A phenylalanine in a loop near the start of the target chain gave this site an aromatic landmark on a surface rich in lysines and arginines. The target was the peptidase S39 domain of the genome-linked protein precursor from Poinsettia latent virus.

Target sequence: VEGYKPFIIPQKSPKKSVIELSFSNGSHLGYATCVRLWDGSICLMTAKHCLVKEALLKGRVAGHSLPVKNFDLFLTCDEIDFSLLRGPKQWEAYLGVKGADLITSNRIGRSPVTFYNLSKDGEWLANSAQITGRHGKLCSVLSNTSPGDSGTPYYSGKNVVGIHKGTSELENYNLMIPIPNIPGLTSPDFKFE

The starting design was a helical minibinder of 84 residues: MTNEEILEYMQEEYKKRGGKPEDLKEIAEELIKKRPENAEAVLYIFLMLEDVIMAENEDDEEELDELQEIYEEYLQKLEELMNQ

This is the structural model for those sequences.
């Protein structure tokens, strides 16, 4: 297997589940995802290190944004930098976003995925990438990412399989947070009401 | 063919044929038949282009489900090639 060379397709907008995070001054922070849990409830998902006090969710509707502080942390898995938050009533409609379904990935080989990010000129880009293996509780990814891509979801078609954590400086490769196998995310949880 | 040439070819052919969802599948299959040495790259590019089409159809749940079925079929084909 020769390295598949990643490529990029400009788009007017990303999938409706992708959310840009910014600082209060408008500068780019990272990304989050609007997700739909097994029970149909809507949550905000992102890397825990993206949850800074001044973070804002940028809506798809002009002028609509929400502070992350209006969201309540619902679930974390600190070991892998994973977080889910619940928002105010109908926050997704206000921002014009739609929940994506989650899956856990059982793929053990190289596995193609797609992610979305913003260019320096503010243009949305669809990017090719590959999950290349496991590294502890995280996954390694062959992707053309930068520090500002933290929190962006990795898609397998319509389903989210993980979120971008960042680059391992010691090992010089990119890391993905896989969707954790916790009841209620991709499977029923009888205690989840 | 290079990945860039494959992408340009598939996008150009997709536009020429009218841009219907089934056109991309036919283009990929024809190109793989003609260039079997490029099958892995063609399948990967097909999946990414299919994902872009899904983004354009997110409000049509039935269409999205149909596109996901095709996506998963071709994903399996690609994974078999990548991991042989």
């Amino acid at each position: 297997v020769e390295g598949y060379k990643p490529f990029i397709i400009p788009q007017k907008s990303p999938k409706k589940s992708v959310i840009e995070l910014s600082f209060s001054n408008g500068s780019h922070l990272g990304y989050a995802t609007c997700v739909r849990l097994w029970d149909g409830s809507i949550c905000l998902m992102t890397a825990k290190h993206c949850l800074v006090k001044e973070a804002l969710l940028k809506g798809r509707v002009a002028g609509h944004s929400l502070p992350v502080k209006n969201f309540d942390l619902f679930l974390t898995c600190d070991e892998i930098d994973f977080s889910l938050l619940r928002g105010p009533k109908q926050w997704e409609a206000y921002l014009g976003v739609k929940g994506a379904d989650l899956i856990t990935s059982n793929r053990i080989g190289r596995s193609p995925v797609t992610f979305y990010n913003l260019s320096k000129d503010g243009e949305w880009l669809a990017n090719s990438a590959q999950i290349t293996g496991r590294h502890g509780k995280l996954c390694s990814v062959l992707s053309n990412t930068s520090p500002g891509d933290s929190g962006t979801p990795y898609y397998s078609g319509k389903n989210v399989v993980g979120i971008h954590k960042g680059t391992s400086e010691l090992e010089n490769y990119n890391l993905m947070i896989p969707i954790p196998n916790i009841p209620g995310l991709t499977s029923p949880d009888f205690k989840f009401e | 063919m290079t990945n860039e040439e494959i992408l340009e070819y598939m996008q150009e052919e997709y536009k020429k044929r009218g841009g219907k969802p089934e056109d991309l599948k036919e283009i990929a299959e024809e190109l793989i038949k003609k260039r079997p040495e490029n099958a892995e790259a063609v399948l990967y590019i097909f999946l990414m282009l299919e994902d872009v089409i899904m983004a354009e159809n997110e409000d049509d749940e039935e269409e999205l489900d149909e596109l996901q079925e095709i996506y998963e079929e071709y994903l399996q084909k690609l994974e078999e090639l990548m991991n042989q």

Every structure and binding outcome described here was predicted by computation, and none was measured. Each mutant of the binder was made from, and compared with, the best design so far, called the reference.

## Mutant 1: D51T

The binder's D51, in helix 3, formed a salt bridge with target K15, hydrogen-bonded to Y116 and rested against T114. With threonine there, predicted affinity fell sharply. The model found no reliable binding arrangement, probably because a neutral side chain could not replace the charge pairing.

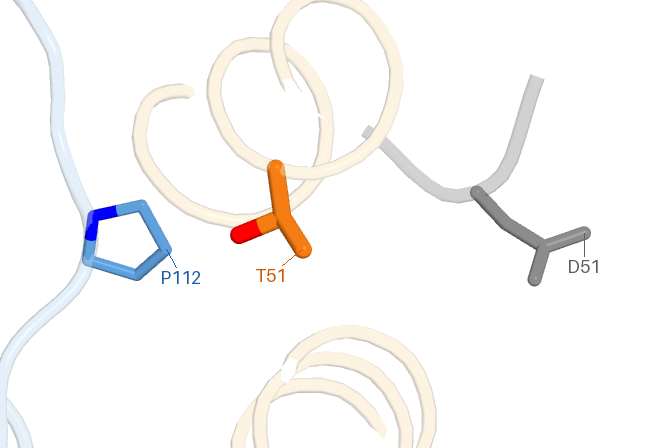
D51T near target P112, with the old binder laid onto the new pose, the old side chain gray, the new orange and the target blue. Throughout, dashed lines are the polar contacts of just the one model drawn; only those that persist from model to model count as bonds in the text.

## Mutant 2: M48Q+M82V

M48 in helix 3 lay against target F7, I9 and A126 to S128, while M82 in helix 4 touched target R110 and Q130. The mutant was predicted to bind much worse. Q48 hydrogen-bonded to target T114 and the V113 backbone, but V82 made no lasting contact. Burying an amide or shortening residue 82 could each have been costly.

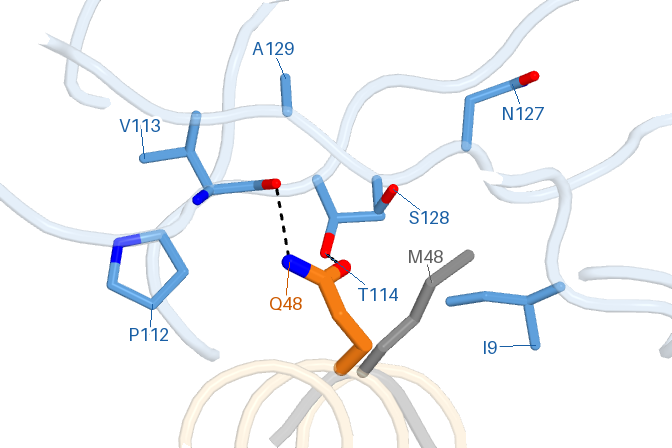
M48Q among target I9, V113, T114 and S128.

## Mutant 3: Y44Q

Y44 in helix 3 contacted target Y4, P112, S128 and Q130 and hydrogen-bonded to the A129 backbone. Glutamine was predicted to improve binding, and this mutant became the reference. Q44 touched only target Y4, so the contacts did not explain the gain.

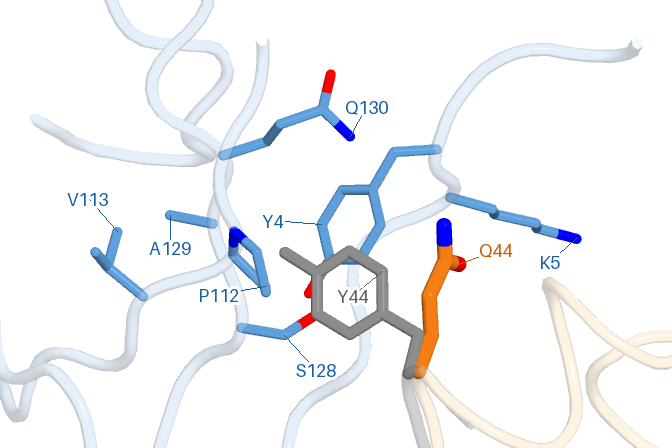
Y44Q beside target Y4, P112, A129 and Q130.

## Mutant 4: E4W

In helix 1, the binder's E4 paired with target K5. Tryptophan left predicted affinity about unchanged and was not kept. Its ring lay against target F7, perhaps making up for the lost salt bridge.

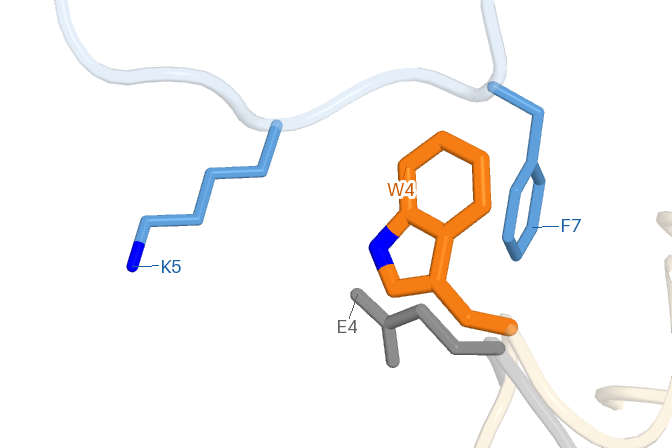
E4W with target K5 and F7.

## Mutant 5: E79D

From helix 4, E79 formed a salt bridge with target R107 and a hydrogen bond with S111. The aspartate mutant was far less likely to bind, by the model, and could not be placed with confidence. Since the charge was conserved, the likely cause was shorter reach.

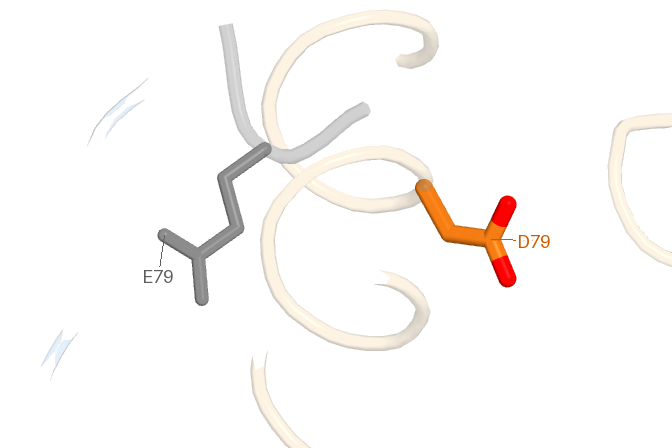
E79D, with the old binder laid onto the new pose and no target residue close enough to draw.

## Mutant 6: L43K+M48E

L43 in helix 3 had no regular partner on the target, whereas M48 covered target I9 and A126 to S128. Together the mutations were predicted to impair binding severely. No convincing complex emerged; a charge beside nonpolar target residues was a plausible cause, although K43 might also have disturbed the binder's fold.

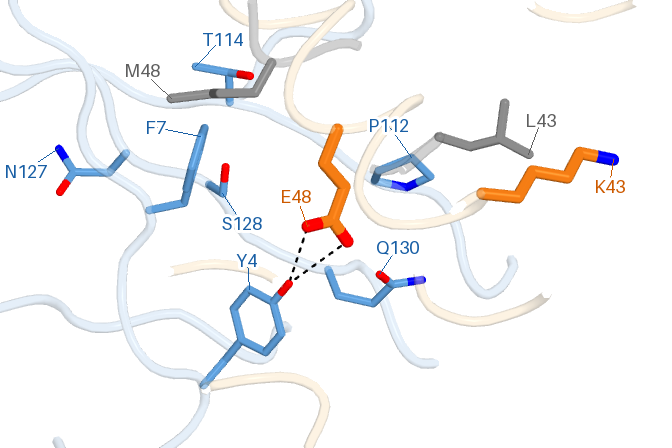
L43K+M48E with target Y4, F7, P112 and S128.

## Mutant 7: L64E+Y71Q

In helix 4, L64 leaned on target K158, and Y71 lay over target S156 and G157, hydrogen-bonding to the glycine's backbone. Predicted affinity fell steeply. E64 paired with target K98 instead, and Q71 only grazed G157 and K158. The new salt bridge apparently could not repay the lost packing against this loop.

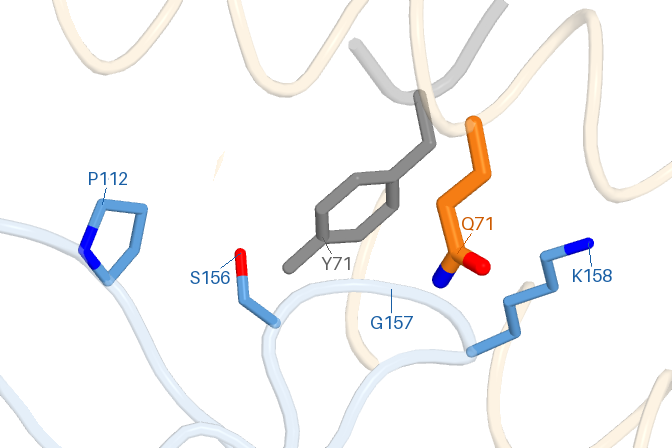
Y71Q beside target S156, G157 and K158.

## Mutant 8: Q68E+L78V

Also in helix 4, Q68 hydrogen-bonded to the backbone of target K158, and L78 touched target P112. The mutant was predicted to bind about as well as the reference, which stayed in place. Both new side chains preserved those contacts, which probably explained the tolerance.

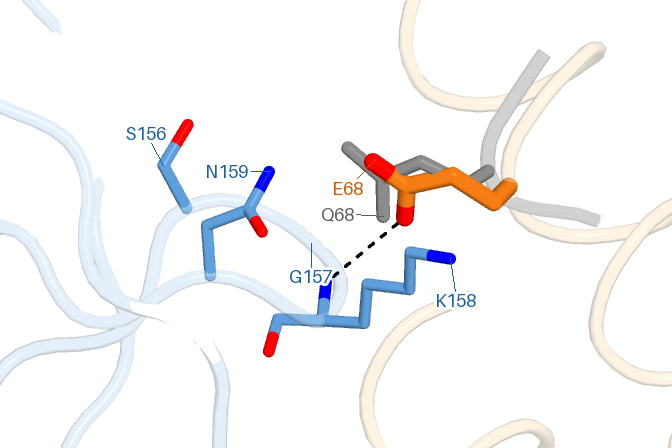
Q68E beside target G157, K158 and N159.

## Mutant 9: M48E+E56A

M48, seated against target I9 and A126 to S128, was changed along with E56, a helix 3 residue without steady target contact. The pair was predicted to diminish binding greatly, and the model settled on no trustworthy placement. Glutamate at 48, shared with mutant 6, was the natural suspect, though it was never tested alone.

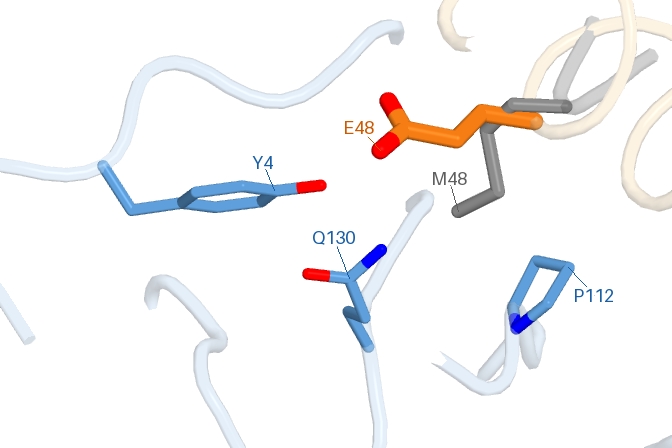
M48E near target Y4, P112 and Q130, with the old binder laid onto the new pose.

## Mutant 10: Q44Y+M48H

Q44 touched only target Y4, and M48 still met I9 and A126 to S128 of the target. Predicted affinity rose, making this mutant the reference. Y44 regained its bond to the target's A129 backbone, while H48 contacted F7, T114 and S128 and hydrogen-bonded to the V113 backbone.

This design differed from the start only by M48H, so histidine accounted for its advantage over that sequence. The ring's fit may have mattered more than its hydrogen bond, which Q48 had also made.

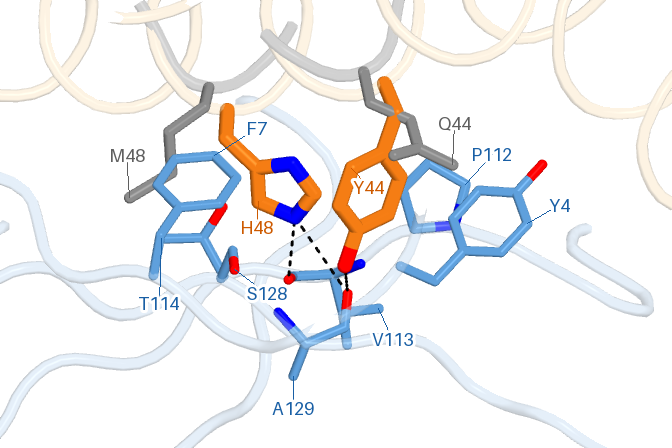
Q44Y+M48H among target Y4, F7, V113 and A129.

## Mutant 11: H48V+E50F

H48 held its bond to the target's V113 backbone, while E50, on the same helix, had no persistent target contact. The mutant was more likely to bind, by the model, and both mutations were carried forward. V48 nestled against target F7, P112 and S128, and the binder's L47 now reached P112. Valine may have suited this largely nonpolar patch, but F50, still without a target partner, could have acted through the fold.

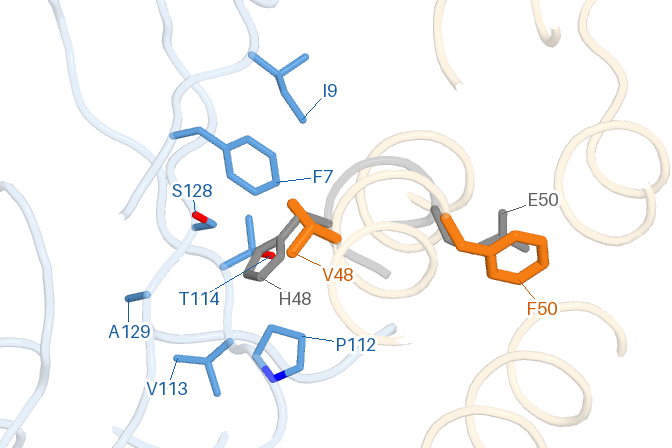
H48V+E50F with target F7, P112, V113 and S128.

## Mutant 12: A41G+Y44Q

The backbone of A41 in helix 3 hydrogen-bonded to target Y4, and Y44 engaged target Y4, P112, A129 and Q130. This combination was predicted to bind far worse. G41 lost its contact, and Q44 touched only target F7. Because Y44Q had helped earlier, either glycine loosened the helix or glutamine was less suitable once valine occupied position 48.

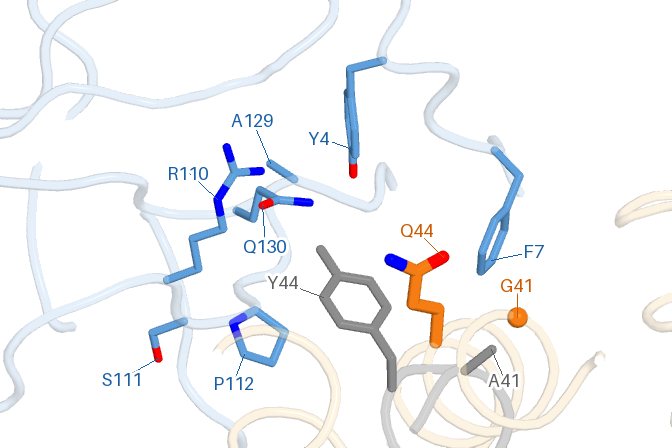
A41G+Y44Q with target Y4, F7, P112 and Q130.

## Mutant 13: E40M

E40 in helix 3 lay against target Y4 and hydrogen-bonded to it. Methionine was predicted to impair binding strongly. It found no stable partner, and the binder's N3 and Y44 lost their packing against Y4, although Y44 gained a hydrogen bond to it. The carboxylate had probably helped position that target ring.

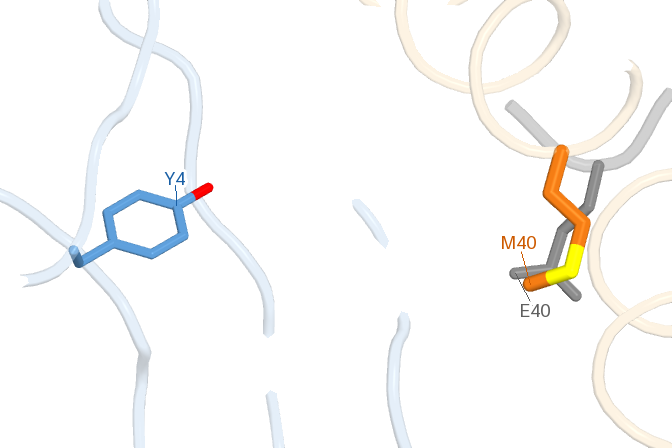
E40M beside target Y4.

## Mutant 14: Y71T+E79L

Y71 covered target S156 and G157, while E79 by now hydrogen-bonded to target S111 and the backbone of R110 and S111. By the model, the mutant was less likely to bind. T71 scarcely reached G157, and L79 rested on target I108. Both positions had lost their hydrogen bonds, and either loss could have been responsible.

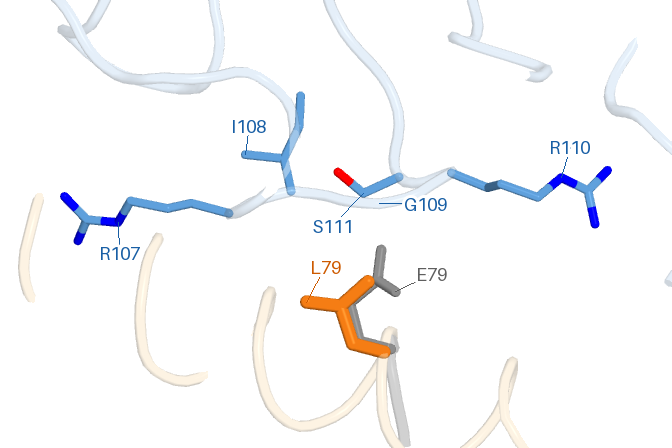
E79L beside target R107, I108, R110 and S111.

## Mutant 15: Y44Q+D51Q

Y44 sat among target Y4, P112 and Q130, and D51 paired with target K15 and bonded to the G157 backbone. Predicted affinity fell, and the reference stood. Q44 merely brushed the target; Q51 kept the backbone bond but offered K15 only a neutral hydrogen bond. Lost ring packing, lost charge pairing or both may have been the cause.

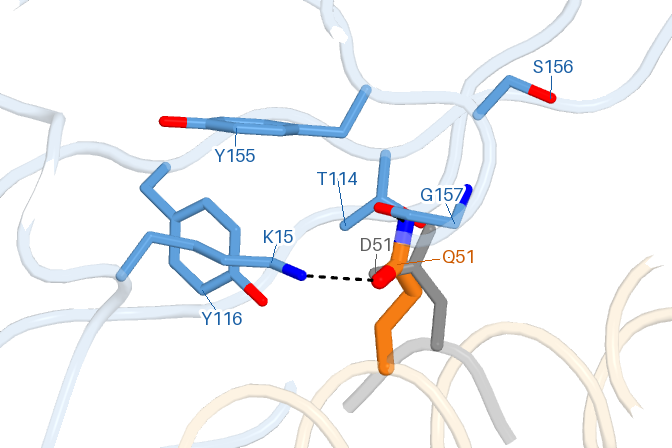
D51Q with target K15, T114 and G157.

## What the target wanted

The best design was mutant 11, which differed from the start by M48V+E50F and was predicted to bind far better, with a confidently modelled interface.

Final sequence: MTNEEILEYMQEEYKKRGGKPEDLKEIAEELIKKRPENAEAVLYIFLVLFDVIMAENEDDEEELDELQEIYEEYLQKLEELMNQ

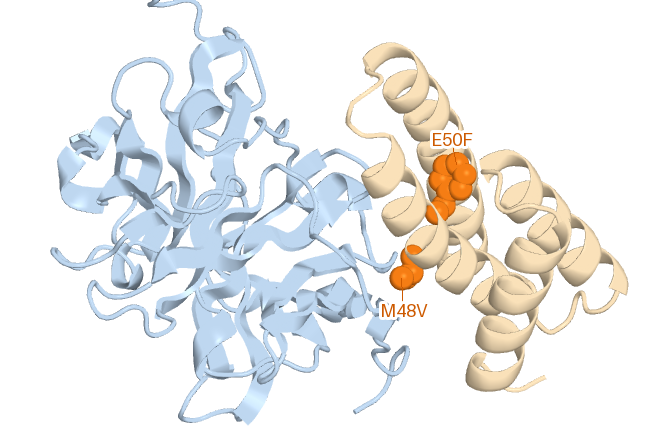
The final complex, with the target pale blue, the binder pale orange and the side chains changed by M48V+E50F as orange spheres.

Helices 3 and 4 carried most of the interface. On helix 3, the predictions favored glutamate at 40 to hold target Y4, aspartate at 51 to pair with target K15, and an uncharged residue at 48 beside target F7, with valine best in the company of F50. Tyrosine at 44 suited that final setting, although glutamine had been preferred alongside M48.

On helix 4, they favored the full length of glutamate at 79 for reaching target S111. Less certainly, since these positions changed only in double mutants, they favored leucine at 64 and tyrosine at 71 against target S156 to K158.

The changes to avoid, by the model, were removing or shortening the carboxylates at 40, 51 and 79 and, probably, placing an acid at 48 or a glycine at 41. Despite the target's many basic residues, no mutant that introduced a glutamate was predicted to bind better.